Fitting a nanobody to a mixed polar and hydrophobic patch on thioredoxin

A surface that mixes charged and hydrophobic side chains poses an awkward problem: covering the greasy parts is favorable, but stripping water from the charges beside them costs energy. The site here, on thioredoxin from Cerasicoccus, was such a surface, spanning a helix, a strand edge and nearby loops. All structures and binding effects below were predicted by computation, and none was measured.

Target sequence: MSALTIVTKDTYATEVEQASQLVVIDFFSPWCMPCKAMEPVLDEIAAERADQVKIVKVDASAEPDLAAKFGIRGAPTFVALRNGEKVDMLIGAKPKQAMLDWIDSADL

Starting nanobody: QVQLVESGGGLVRPGGSLRLSCAASGSISSFNSMGWYRQAPGKQRELVARIDDKGRTKYADSVKGRFTISRDNAKNAVYLQMNSLKPEDTAVYYCNAIIVGDDVYAYWGQGTQVTVSS

Both chains are numbered sequentially, without an antibody numbering scheme. Replacements always refer to the binder, and each round was compared with the template, the best design up to that point.

At the start, binder CDR1 touched the target's S105, and CDR2 met its D104, D107 and L108. CDR3 lay along the helix, with binder V100 against target W102 and binder V104 against target L90, A98 and W102, while its tip reached target K94.

Round 1 combined R56N, I98L, G101V and D102K, and came out far behind in the prediction. Binder I98 had rested on target D101 and S105, and binder D102 had made a backbone hydrogen bond to target K94; the other two positions only grazed the surface. The variant had no reliable placement, and no single replacement could be blamed.

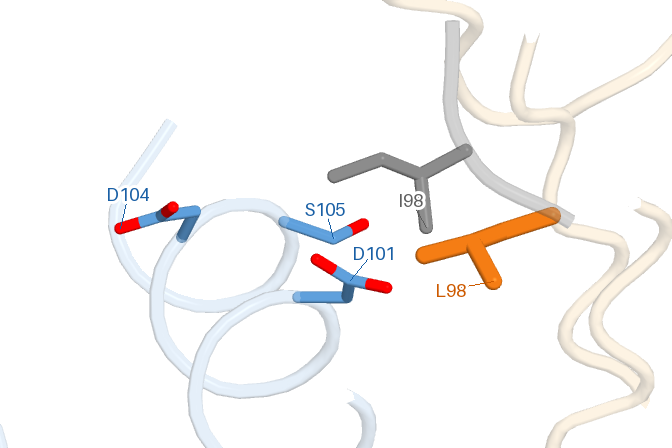
I98L near target D101, D104 and S105, with the old side chain gray, the new one orange and target residues blue. Dashes in these pictures mark polar contacts in a single prediction; the text follows the consensus of the predictions, so the two can differ.

Round 2 tried D102E alone, and predicted affinity was essentially unchanged. The hydrogen bond to target K94 survived, as one might expect of a backbone contact when the side chain merely lengthens. The starting design remained the template.

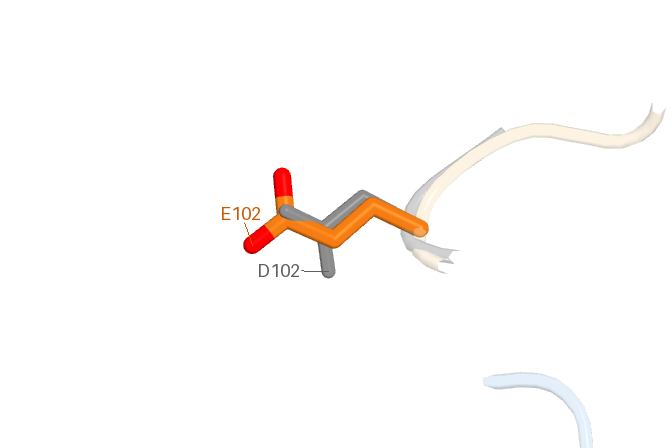
D102E, with no target residue near enough to be drawn.

With R50L in round 3, the nanobody was much less likely to bind, by the model. The CDR2 arginine had lain against target D104, and with leucine no dependable complex emerged. A short hydrocarbon was probably a poor neighbor for that carboxylate.

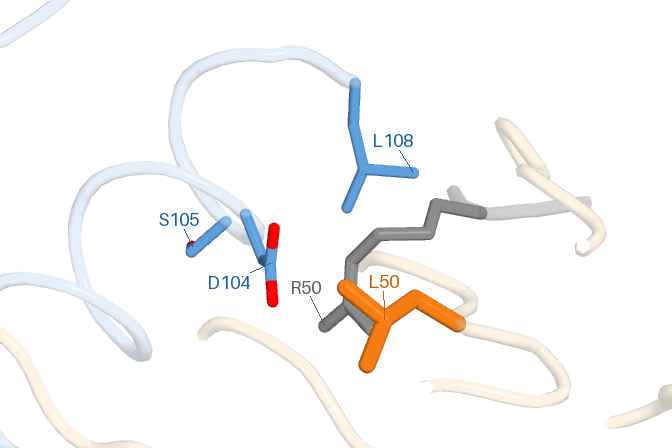
R50L with target D104, S105 and L108.

Round 4 tested K58H, and predicted affinity decreased sharply. The lysine had formed a salt bridge with target D107, whereas the variant found no convincing binding position. Histidine, shorter and mostly neutral, presumably could not supply that pairing.

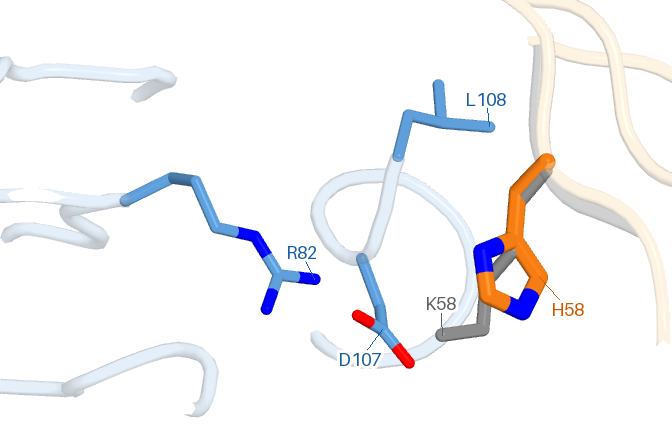
K58H, laid onto the earlier pose, with target R82, D107 and L108.

Round 5 made D52N, which came out ahead in the prediction. The CDR2 asparagine touched target L108 just as aspartate had, and binder R50 and R56 now leaned on that leucine too. Removing a negative charge while keeping the shape may have let the loop settle beside a hydrophobic residue in an acidic neighborhood. This became the template.

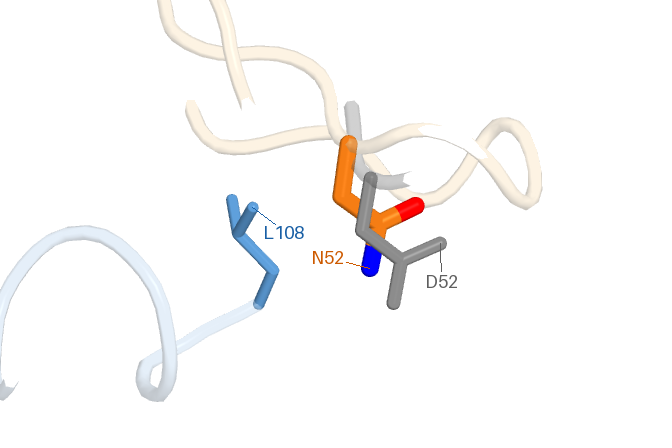
D52N beside target L108.

In round 6, R56W left predicted affinity about level. Tryptophan took over the arginine's contact with target L108, while binder S33 lost its hydrogen bond to target S105. The larger ring brought no evident net benefit and was not kept.

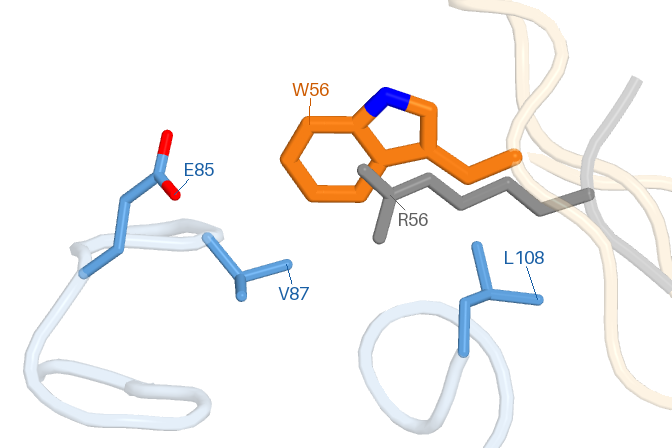
R56W with target E85, V87 and L108.

K58R, in round 7, made binding less likely by the model. Arginine preserved the salt bridge to target D107, but binder R50 lost contact with target L108. Charge alone was apparently insufficient, and the broader guanidinium may have disturbed the local fit.

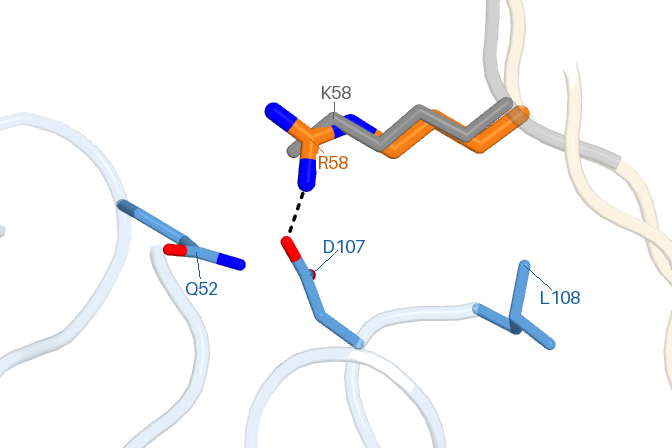
K58R with target Q52, D107 and L108.

Round 8 introduced I98A and fell far behind in the prediction. This CDR3 isoleucine had covered target D101 and S105, and with alanine the complex could not be placed reliably. A lone methyl group likely left a gap against the helix.

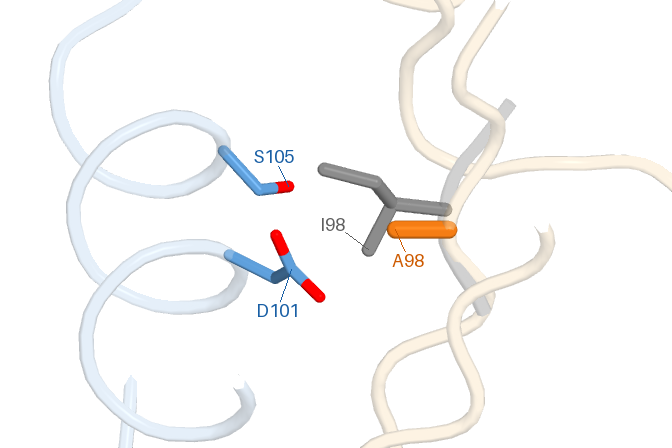
I98A with target D101 and S105.

For R50Y in round 9, predicted affinity decreased steeply. Arginine had been touching target D104 and L108, and tyrosine gave no trustworthy arrangement. Since both leucine and a large polar aromatic had fared badly, the missing feature was plausibly a positive charge on a flexible chain.

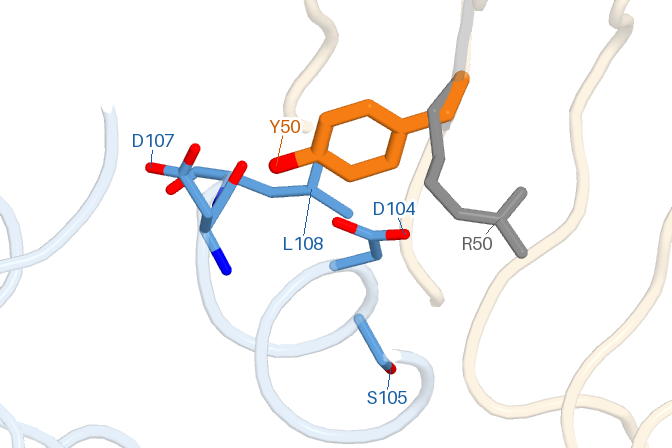
R50Y, laid onto the earlier pose, with target D104, S105, D107 and L108.

Round 10 tried S33D, leaving the design far less likely to bind, by the model. The CDR1 serine had sat against target S105 and hydrogen bonded to it; the aspartate variant had no settled position. Burying a carboxylate near the target's own acids was probably costly.

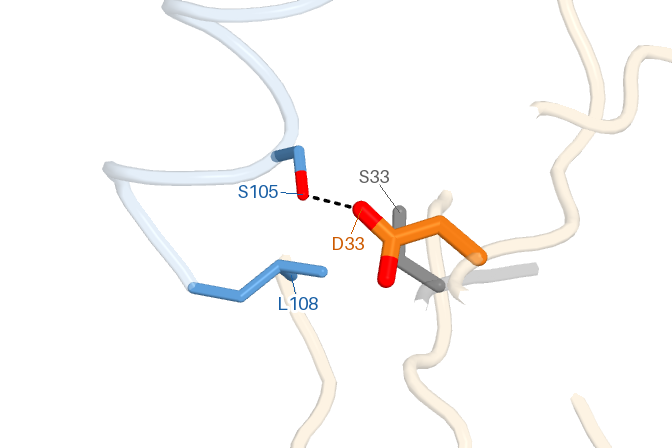
S33D with target S105 and L108.

In round 11, G101R came out behind in the prediction. The CDR3 glycine had only brushed target L90, and arginine made no lasting contact. The contacts did not explain the decline, though the loop may have benefited from glycine's backbone freedom.

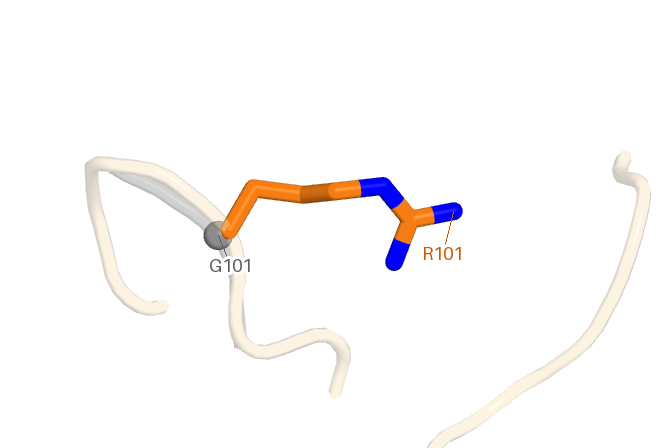
G101R, with no target residue close enough to appear.

Round 12 made A106R, and predicted affinity increased. Alanine had scarcely reached target D101, but arginine lay against both D101 and D104 and formed salt bridges with them. These acids sit one helical turn apart, a good spacing for one guanidinium. Binder R50 also gained a salt bridge to target D104 and hydrogen bonds to the backbone of D104 and D107. Those gains seemingly outweighed losing the hydrogen bond from binder S33 to target S105 and the salt bridge from binder D103 to target K94. The new template carried D52N and A106R.

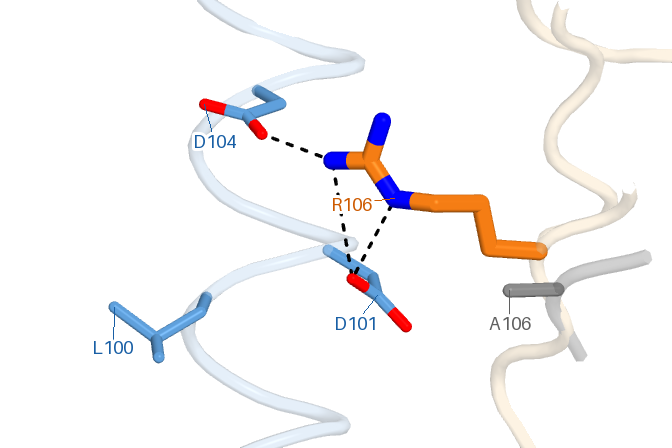
A106R with target L100, D101 and D104.

Round 13 brought together N52T, D102N, D103S and V104E, and the prediction put it far behind. No credible complex remained. Binder N52 had touched target L108, binder D102 and D103 had been near target K94, and binder V104 had nestled among target L90, A98, D101 and W102. Putting glutamate in that largely hydrophobic spot was a reasonable suspect, but it was never tested alone.

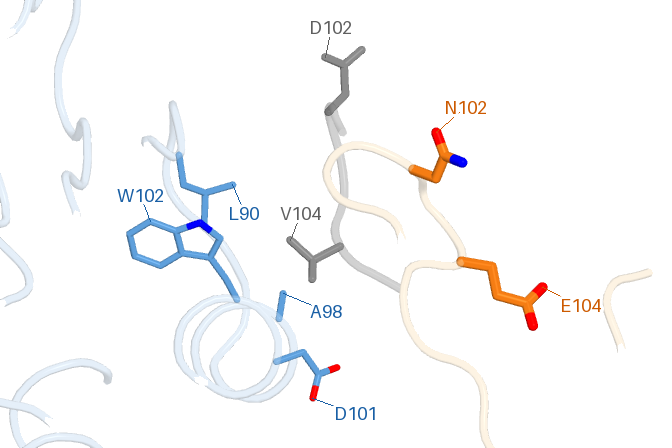
V104E and D102N, laid onto the earlier pose, with target L90, A98, D101 and W102.

With I98P in round 14, predicted affinity decreased greatly. Isoleucine had still been resting on target S105, and proline yielded no reliable placement. Like alanine, it probably filled the space poorly, and it may also have strained the base of CDR3.

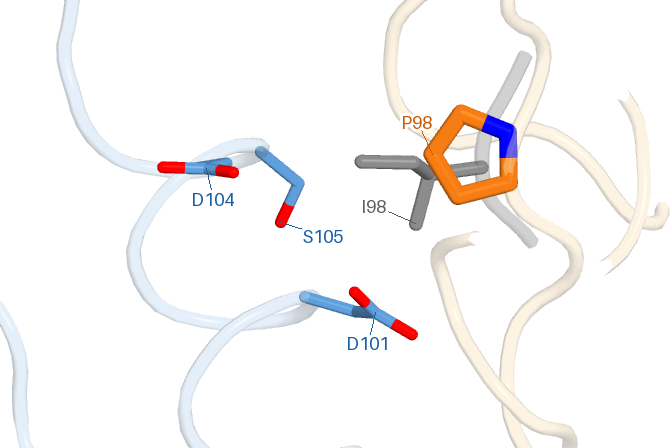
I98P, laid onto the earlier pose, with target D101, D104 and S105.

Round 15 tested K58T, which was much less likely to bind, by the model. Lysine had contacted target D107 and L108 and paired with the aspartate, despite the like charge of target R82 nearby. Threonine offered only a hydrogen bond to the D107 backbone, evidently a poor exchange for the salt bridge.

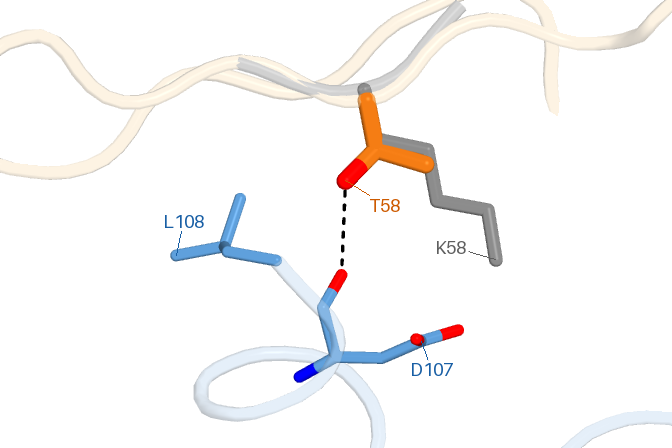
K58T with target D107 and L108.

R106E followed in round 16 and came out far behind in the prediction. The arginine had bridged target D101 and D104, and the variant lacked any dependable binding position. Reversing the charge likely turned that attraction into repulsion.

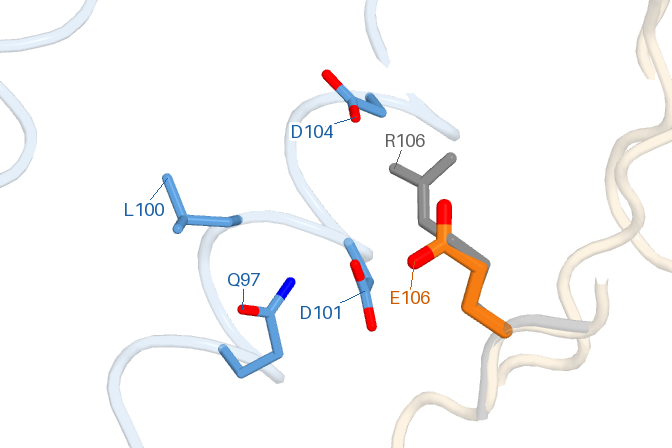
R106E, laid onto the earlier pose, with target Q97, L100, D101 and D104.

Round 17 combined R50F, D102T, V104I and R106Q, with a large decrease in predicted affinity. The model could no longer place the binder with confidence. Losing two arginines that had paired with target D101, D104 and D107 could account for this, though the replacements facing target K94 and W102 might also have contributed.

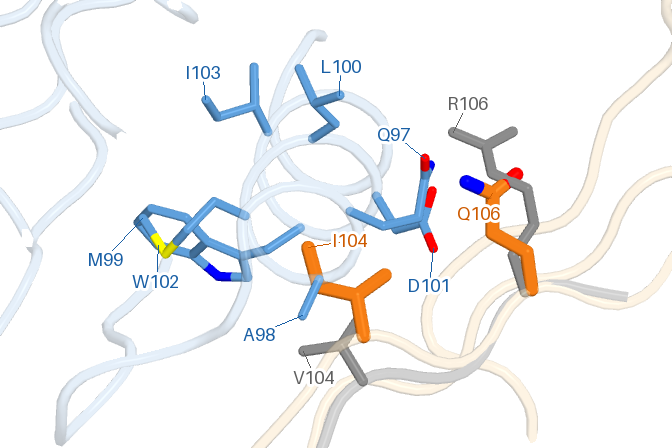
V104I and R106Q, laid onto the earlier pose, with target residues Q97 through I103.

In round 18, I51V, R56I, K58D and G101N together trailed far behind in the prediction. Binder positions 51 and 101 still only skimmed the target, and positions 56 and 58 still touched target L108. However, the salt bridge from position 58 to target D107 vanished, binder R50 let go of target D104, and binder S33 lost its packing against target S105. The charge reversal fitted the earlier pattern at position 58, but its share was not isolated.

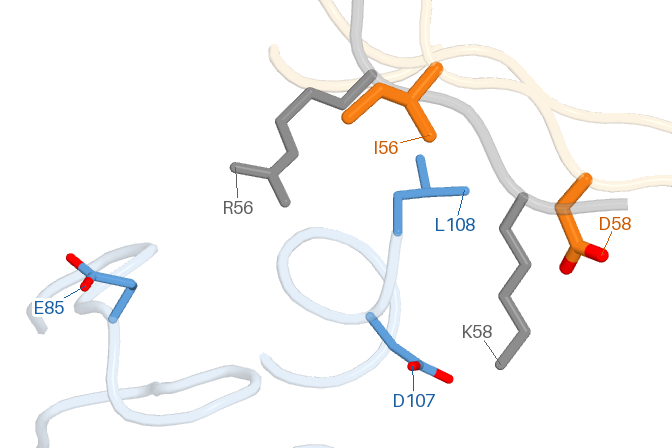
K58D and R56I with target E85, D107 and L108.

Round 19 combined S33T, R50K, I99R and D102E, and the design was more likely to bind, by the model. Binder T33 kept serine's packing on target S105 and added hydrogen bonds to both its side chain and backbone. Binder K50 gave up arginine's salt bridge and packing with target D104, but retained the backbone hydrogen bonds to D104 and D107, the D107 salt bridge and the L108 contact. Position 99 stayed clear of the target, and binder E102 kept the backbone bond to target K94. Binder D103 regained its salt bridge to that lysine, while binder K58 stopped packing against target D107 and L108. No one replacement could take the credit, and all four were kept.

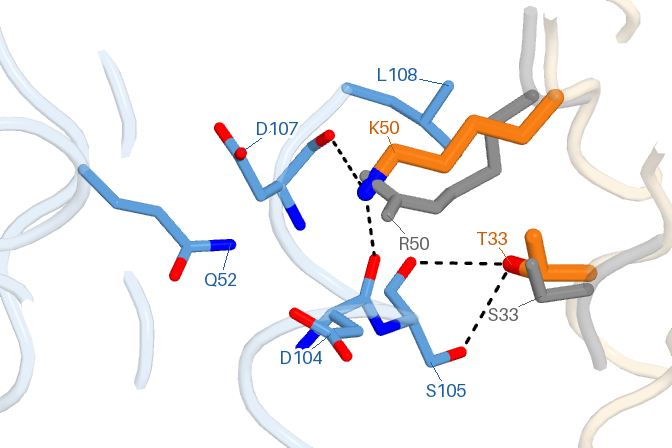
R50K and S33T with target Q52, D104, S105, D107 and L108.

That design was the best overall. Carrying S33T, R50K, D52N, I99R, D102E and A106R, it came out far ahead of the start in the prediction, with a confidently modelled interface.

Final nanobody: QVQLVESGGGLVRPGGSLRLSCAASGSISSFNTMGWYRQAPGKQRELVAKINDKGRTKYADSVKGRFTISRDNAKNAVYLQMNSLKPEDTAVYYCNAIRVGEDVYRYWGQGTQVTVSS

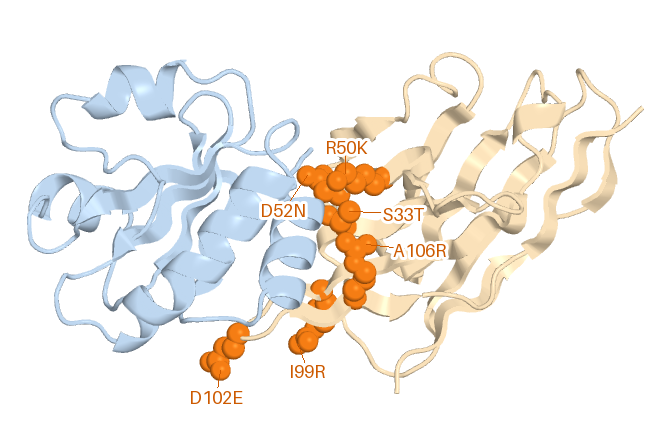
The final complex, with the target pale blue, the binder pale orange and side chains that differ from the start as orange spheres.

For this target, the predictions favored well-placed positive charges: arginine at binder position 106 for target D101 and D104, lysine or arginine at 50 for the stretch from target D104 to L108, and specifically lysine at 58 for target D107. They also favored a small hydroxyl side chain at binder position 33 and isoleucine at 98, both against target S105, and neutral asparagine at 52 beside target L108. The binder's valines at 100 and 104 covered the hydrophobic patch around target W102, and its D103 and the backbone of 102 held target K94, although the valines and D103 were never varied alone.

The predictions disfavored acids at binder positions 33, 52 and 106, uncharged side chains at 50 and 58, and alanine or proline at 98. Added positive charge was no general remedy either, since arginine at binder position 101 found no partner and lowered predicted affinity.